# Antibody replacements against the TnpV protein of Selenomonas

Target, TnpV: MTEEEILHSHFGEWGSMRRDYLRRTQPEEWARMVREGIAEQYLRDYDDVVYDQFVQMTEEACRRDGVTEELKKRDVMKWIRAYNSVLAEVREILRYEVMPPIEEASM

Starting antibody Fv, with heavy (HC) and light (LC) chains each numbered sequentially: VH: QVQLVQSGAEVKKPGASVKVSCKASGYKFLLFAMHWVRQAPGQGLEWMGWIYPAEGKTNFAQIFQGRVTLTRDTSISTAYMDLNRLKSDDTAVYYCARGPLGFSFRSTGNMAVWGAGTTVTVSS VL: DIQMTQSPSSLSASVGDRVTITCQASQDINKYLNWYQQQPGKAPKLLIYDASTLQTGVPSRFSGSGSGTDFTFTISSLQPEDIGTYYCQQKYSGGTFGGGTKLEIK

Modelled complex:
């Protein structure tokens, strides 16, 4: 897999976000992964793991906040607003995991 | 299920080297750092270093700098710890343990998995 | 390297007692601290991560608190199976352990 092919491929929301983060913040490590031919599989596996976590966290937050099928039947607009709020919360937490500030990276 | 299987016990003479292996299964080997920790008889846990398997980035405790090498073979999901110039006080149980996701010390997926340990005995 | 000062080094308590163990980091490590239990002849077991989050399957009598440099681990009501040595570990830079606390039942 060439770097050019990797840059123009889709690795899902989390895998693509991770790719762009690593290229920006860890260029030597990224170059090593490309040279060793493991970057594509890493990004696909990364997206799978984070996506599974996203689904689990979303389900838990929906239970916490009463975002249920029953609410959807009773008041679909309230359900939509609550569900979107859950998604935004979970995405914000995971974005911080996938793209931590450089000052928090280990020295 | 997630497992770390370590190589068998070693008996070495002072001045020799040892290489301990740690084979991972049941998870995505490339995504998680691998730590190495040792414990001398009757003593506490001593962190040696970590390796991030994807690109091979490593970090070592200061006292092991220059004596320890951490490597991996990504094709067989196996990490290795080499310790050279062995002394009698290097006699210990050596553990591998899976660390956090990626390069970040922030991780919501911190699942603690330890190998069973490899006893290395250094005696004259 | 970040130094972790753990106290006490040993502790003897009765079943039902509240047990408290502390760790102090040589610099601010935010919440990036784990607590482990090690029983004789076994590998360490993670109990608490990120200072206060209980690992799956760990009884609720175990808890942790703190941030920055000062951290506390507590067993609210000591049980016979809690015998072992307890370690803190920072994961802010590297993975340095505290010296350990050996816990015995009177």
């Amino acid at each position: 897999m060439t770097e050019e092919e990797i840059l123009h491929s889709h690795f899902g929301e989390w895998g693509s976000m991770r790719r762009d983060y690593l290229r920006r913040t860890q260029p030597e490590e990224w170059a090593r992964m490309v040279r060793e031919g493991i970057a594509e599989q890493y990004l696909r596996d990364y997206d799978d793991v984070v996506y599974d976590q996203f689904v689990q966290m979303t389900e838990e937050a929906c239970r916490r906040d009463g975002v249920t099928e029953e609410l959807k039947k009773r008041d679909v607009m309230k359900w939509i607003r609550a569900y979107n709020s859950v998604l935004a919360e979970v995405r914000e937490i995971l974005r911080y995991e996938v793209m931590p500030p450089i000052e928090e990276a280990s020295m | 299920q997630v497992q770390l299987v370590q190589s068998g016990a070693e008996v070495k003479k002072p001045g020799a080297s040892v290489k301990v292996s740690c084979k991972a299964s049941g998870y995505k080997f490339l995504l998680f750092a691998m730590h190495w920790v040792r414990q001398a008889p009757g003593q506490g846990l001593e962190w040696m270093g970590w390796i991030y398997p994807a690109e091979g980035k490593t970090n070592f405790a200061q006292i092991f700098q220059g004596r320890v090498t951490l490597t991996r073979d990504t094709s067989i999901s196996t990490a290795y710890m080499d310790l050279n110039r062995l002394k009698s006080d290097d006699t210990a149980v050596y553990y591998c343990a899976r660390g956090p996701l990626g390069f970040s010390f922030r991780s919501t997926g911190n699942m603690a998995v330890w190998g069973a340990g490899t006893t290395v005995t250094v005696s004259s | 390297d970040i130094q972790m000062t753990q106290s006490p080094s040993s502790l003897s308590a009765s079943v039902g007692d509240r047990v408290t163990i502390t760790c102090q980091a040589s610099q601010d490590i935010n919440k990036y601290l784990n607590w482990y239990q090690q029983q004789p002849g076994k590998a360490p077991k993670l109990l608490i991560y990120d200072a206060s989050t209980l690992q799956t399957g760990v009884p609720s009598r175990f808890s942790g608190s703190g941030s920055g440099t000062d951290f506390t681990f507590t067993i609210s009501s000591l049980q016979p199976e809690d015998i072992g040595t307890y370690y803190c570990q920072q994961k802010y830079s590297g993975g340095t352990f505290g010296g350990g606390t050996k816990l015995e039942i009177k």

Every structure and binding outcome described here is a computational prediction, not a measurement.

## HC T108R

Problem: What does a long, positive side chain do at this CDR-H3 position?

Solution: Computed binding goes up. HC T108 only grazes target Q53, whereas arginine hydrogen-bonds to the backbone of target E104. Its reach probably helps secure the target's C-terminal end. The variant becomes the incumbent, the design that the next replacement is made on and compared with.

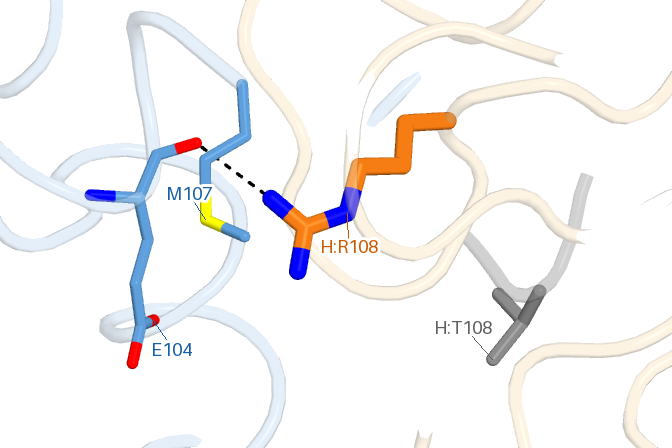
HC T108R near target E104 and M107, with the old side chain gray, the new one orange and target residues blue. In every panel, a dashed line is a polar contact in that particular model; the discussion ignores those that don't recur across predictions.

## LC Y92I

Problem: How does isoleucine compare with tyrosine in CDR-L3?

Solution: The replacement is predicted to be helpful and is kept. Tyrosine packs against target M107, which isoleucine hardly reaches. Meanwhile HC F105 picks up M107, HC L101 meets target V50 and HC S104 meets target Y96. Removing the ring may let CDR-H3 settle more closely.

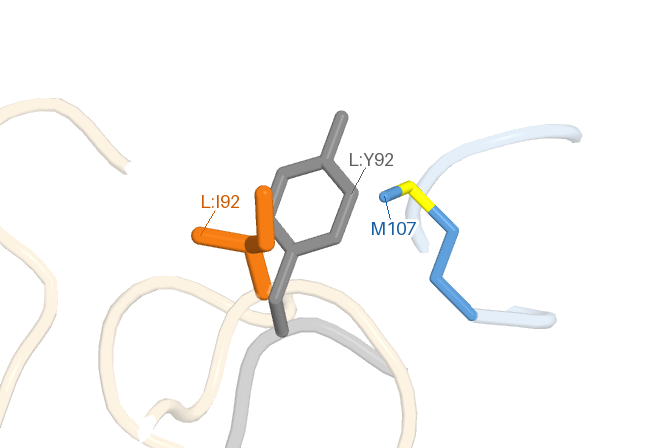
LC Y92I beside target M107.

## HC W50Y+A54D

Problem: What follows from a smaller ring and an added acid in CDR-H2?

Solution: The predicted loss is large, and no reliable pose emerges. In the incumbent, HC W50 skims target A105, S106 and M107, while HC A54 nestles against target M33 and Y42. Burying a charge there could be costly, though neither replacement is tested alone.

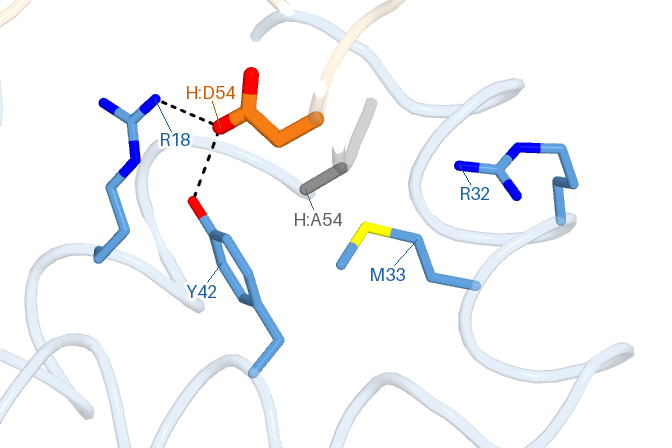
HC A54D with target R18, R32, M33 and Y42.

## HC L31F+K57Y

Problem: How do new aromatic rings in CDR-H1 and CDR-H2 fare?

Solution: Together they are predicted to impair binding severely. HC F31 touches the same target residues as leucine: Y42, D45, Y46 and V49. HC Y57 trades lysine's hydrogen bond to target S106 for one to target Q26. HC K28 and L30 also lose packing, so the extra bulk may shift the fit.

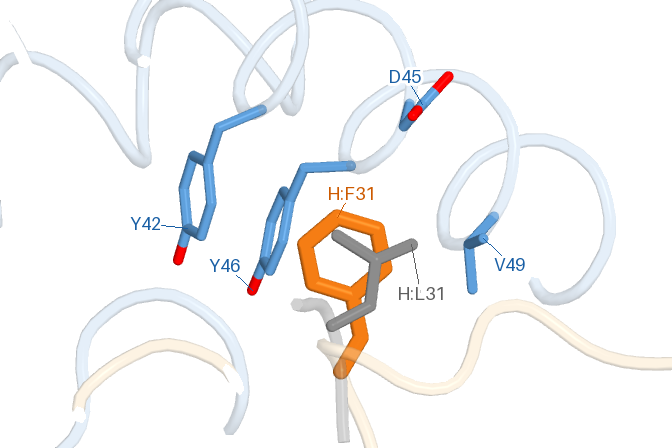
HC L31F among target Y42, D45, Y46 and V49.

## HC K28E+G102D

Problem: What happens when CDR-H1 and CDR-H3 each gain an acid?

Solution: Computed binding drops sharply, leaving no dependable pose. In the incumbent, HC K28 forms a salt bridge with target D45, and HC G102 lies near target E97. Both new carboxylates would face acids, making repulsion a plausible cause.

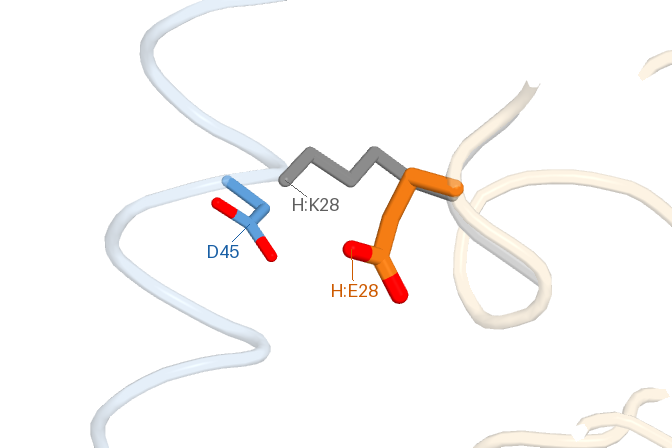
HC K28E, overlaid on the earlier design's pose, beside target D45.

## HC G56L+F105I

Problem: What do aliphatic side chains bring to CDR-H2 and CDR-H3?

Solution: The predicted effect is positive, and the pair joins the incumbent. HC L56 packs against target R32, which glycine scarcely contacts, and HC I105 keeps phenylalanine's contacts with target E104 and M107. Framework HC R72 gains a salt bridge to target E36, though HC K57 and R106 each lose a hydrogen bond. The added packing may contribute, but the credit belongs to the pair.

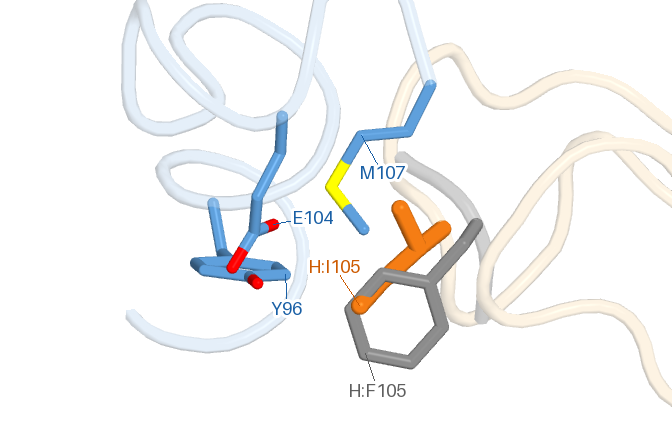
HC F105I with target Y96, E104 and M107.

## HC K57Y

Problem: What does this CDR-H2 tyrosine do by itself?

Solution: It is predicted to be harmful. Lysine rests against target S106, while tyrosine only brushes A105 and S106. HC W50 also loses its packing on target S106 and M107, suggesting that the ring disturbs the hold on the target's tail.

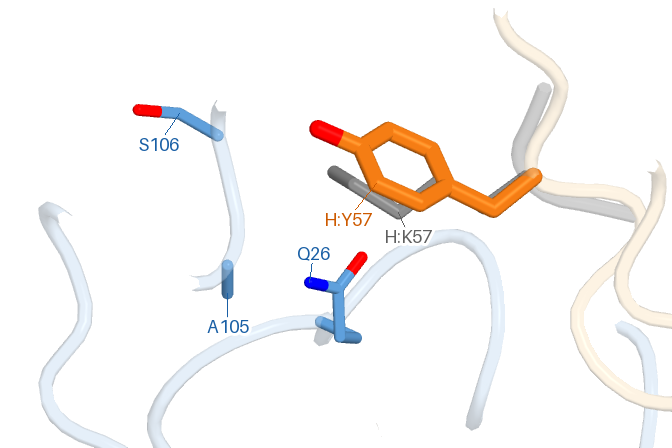
HC K57Y with target Q26, A105 and S106.

## HC Y52Q+A54G

Problem: How does CDR-H2 respond to losing a ring and a methyl group?

Solution: The pair is predicted to be harmless but no improvement, so the incumbent stays. HC residue 52 is marginal to target A105 either way. HC G54 keeps the backbone hydrogen bond to target R32 but gives up packing on M33 and Y42. New contacts between HC E55 and target Y42 may compensate.

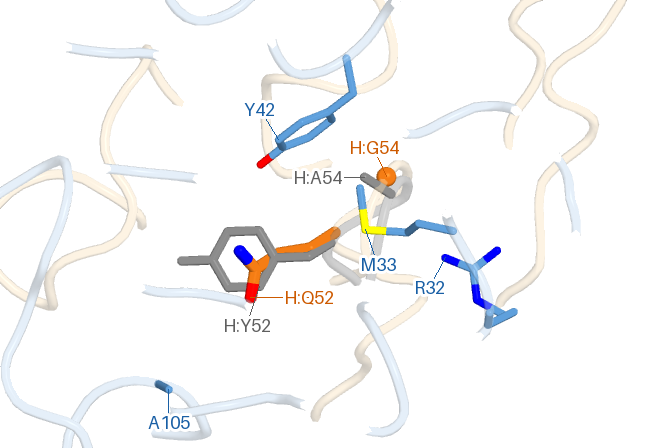
HC A54G and Y52Q with target R32, M33, Y42 and A105.

## HC F103M

Problem: What changes when a flexible chain replaces this CDR-H3 ring?

Solution: Computed binding holds about level, and methionine is not adopted. HC F103 packs against target R18, Y46 and P100, and its backbone hydrogen-bonds to E97. Methionine contacts target A105 instead. The contacts do not explain why this exchange costs so little.

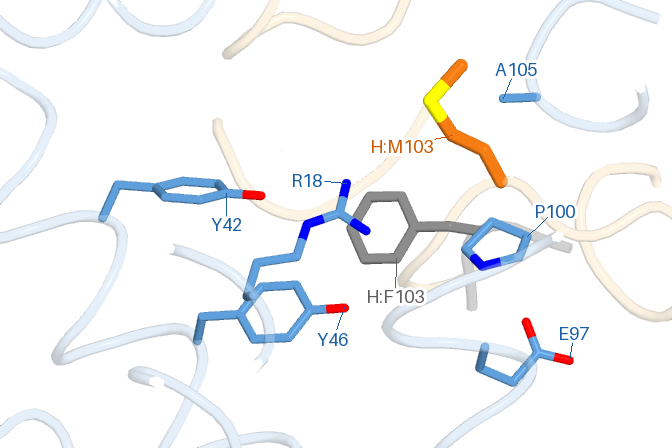
HC F103M with target R18, Y46, E97, P100 and A105.

## HC L31V+F103L

Problem: What comes of smaller hydrophobic residues in CDR-H1 and CDR-H3?

Solution: The predicted effect is neutral, leaving the incumbent in place. HC V31 retains target D45, Y46 and V49 but loses Y42, which HC L30 picks up. HC L103, like methionine, moves to target A105. Both positions seem to tolerate some nonpolar trimming.

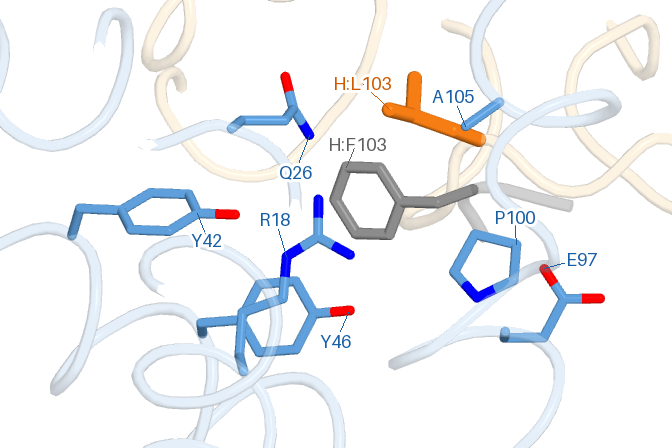
HC F103L with target R18, Y46, E97, P100 and A105.

## HC R106F

Problem: How does a ring compare with arginine at this CDR-H3 position?

Solution: The replacement is predicted to be very harmful. Arginine lies against target Y96, whereas phenylalanine packs on I93 and E97. HC A54 also loses its hydrogen bond to target R32. A positive side chain may suit this acidic region better.

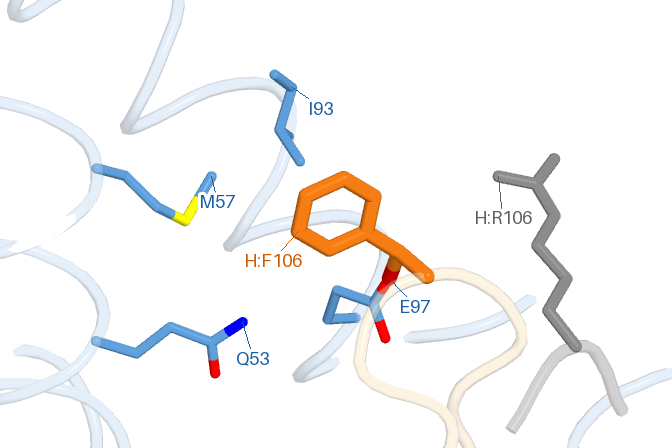
HC R106F with target Q53, M57, I93 and E97.

## HC L31K+R108S

Problem: What if CDR-H1 gains a positive charge while CDR-H3 loses one?

Solution: A large predicted loss follows, with no trustworthy pose. Lysine would put a charge where HC L31 meets target Y42, Y46 and V49, albeit near D45. Serine is probably too short for arginine's bond to target E104. Either could be responsible.

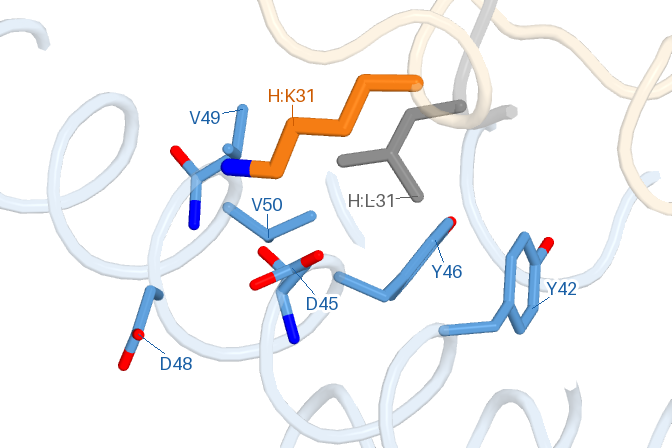
HC L31K, overlaid on the earlier design's pose, with target Y42, D45, Y46 and V49.

## HC S104T+R108N

Problem: How do threonine and asparagine fare in CDR-H3?

Solution: Computed binding goes down steeply. HC T104 adds packing on target E97 and P100 and keeps serine's side-chain hydrogen bond to E97, but loses the backbone one. HC N108 bonds to target S106 instead of E104. The new contacts apparently cannot make up for those lost.

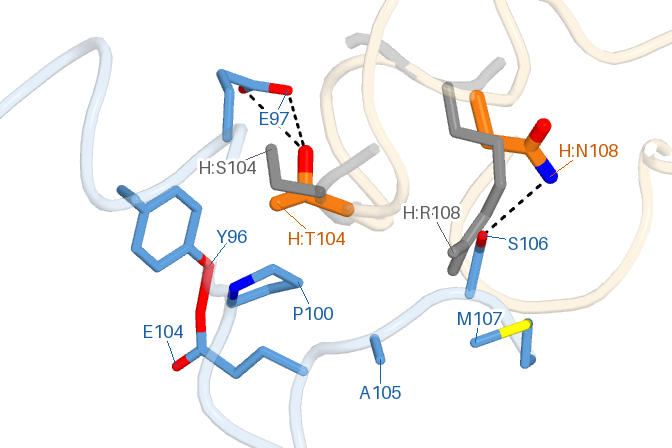
HC S104T and R108N with target Y96, E97, P100, E104 and S106.

## HC I105F+R108S

Problem: What happens when phenylalanine returns to CDR-H3 alongside a serine?

Solution: The predicted effect is strongly negative. HC F105 touches target E104 but, unlike isoleucine, misses M107. HC S108 loses the bond to E104 and finds no stable partner. An earlier incumbent accommodates this phenylalanine, which points tentatively to the missing arginine.

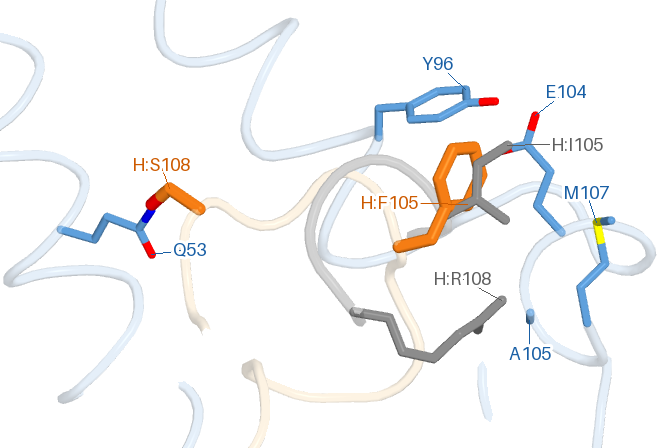
HC I105F and R108S with target Y96, E104, A105 and M107.

## HC R108G

Problem: What does removing this CDR-H3 side chain do on its own?

Solution: Glycine is predicted to impair binding greatly. The bond to target E104 disappears, as do those from HC N59 to target M107 and HC F103 to target E97. With this change isolated, arginine appears to steady the surrounding interface, consistent with the predicted losses of the serine and asparagine variants.

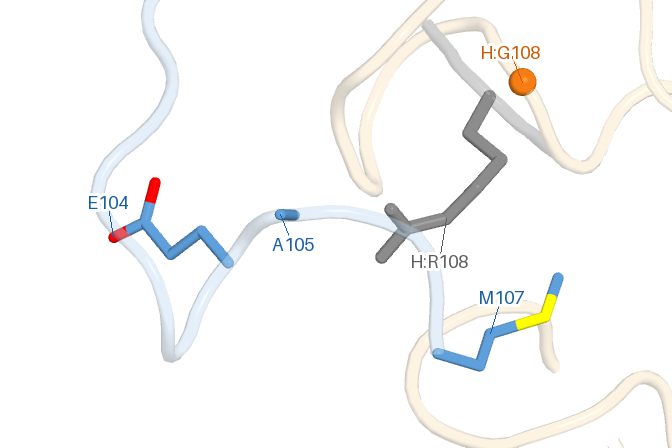
HC R108G with target E104, A105 and M107.

## HC A54Q

Problem: How does a longer, neutral side chain fit at this CDR-H2 position?

Solution: Computed binding falls a long way. Glutamine keeps alanine's contacts with target R32, M33 and Y42, but HC E55 loses target L22 and E29, and HC L30 loses target I38. Crowding is a reasonable inference, since the glycine variant is tolerated and the aspartate variant is not.

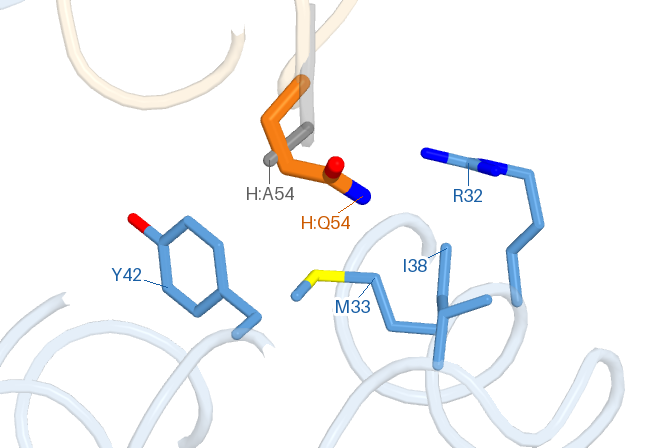
HC A54Q with target R32, M33, I38 and Y42.

## The resulting design

The best design carries HC G56L+F105I+T108R and LC Y92I. Its interface is confidently modelled, and its predicted gain over the start is large.

Final sequence: VH: QVQLVQSGAEVKKPGASVKVSCKASGYKFLLFAMHWVRQAPGQGLEWMGWIYPAELKTNFAQIFQGRVTLTRDTSISTAYMDLNRLKSDDTAVYYCARGPLGFSIRSRGNMAVWGAGTTVTVSS VL: DIQMTQSPSSLSASVGDRVTITCQASQDINKYLNWYQQQPGKAPKLLIYDASTLQTGVPSRFSGSGSGTDFTFTISSLQPEDIGTYYCQQKISGGTFGGGTKLEIK

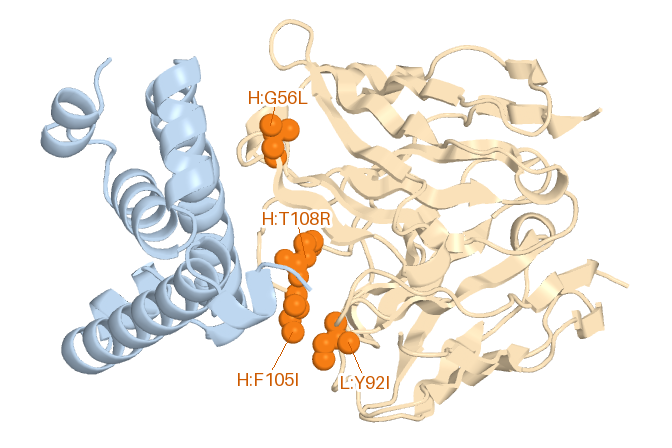
The final complex, with the target pale blue, the binder pale orange and side chains changed from the start as orange spheres.

## What TnpV wants from a binder

Along the target's C-terminal stretch, the predictions favor arginine at HC 108 to reach the E104 backbone, and arginine at HC 106 against Y96. HC S104 and S107 supply small hydrogen-bonding groups for target E97. HC W50, K57 and I105 pack around the tail, and isoleucine is preferred to tyrosine at LC 92.

On the target's helices, the favored arrangement is HC K28 opposite D45, a modest hydrophobic residue at HC 31 against Y46 and V49, and a tiny one at HC 54 beside M33 and Y42. Leucine at HC 56, gained together with I105, covers target R32. HC 103 accepts several nonpolar side chains.

The predictions argue against shortening HC R108, enlarging HC A54, and placing the tested rings at HC 57 or 106. On evidence from paired replacements only, they also disfavor acids facing target D45 and E97, and phenylalanine or lysine at HC 31.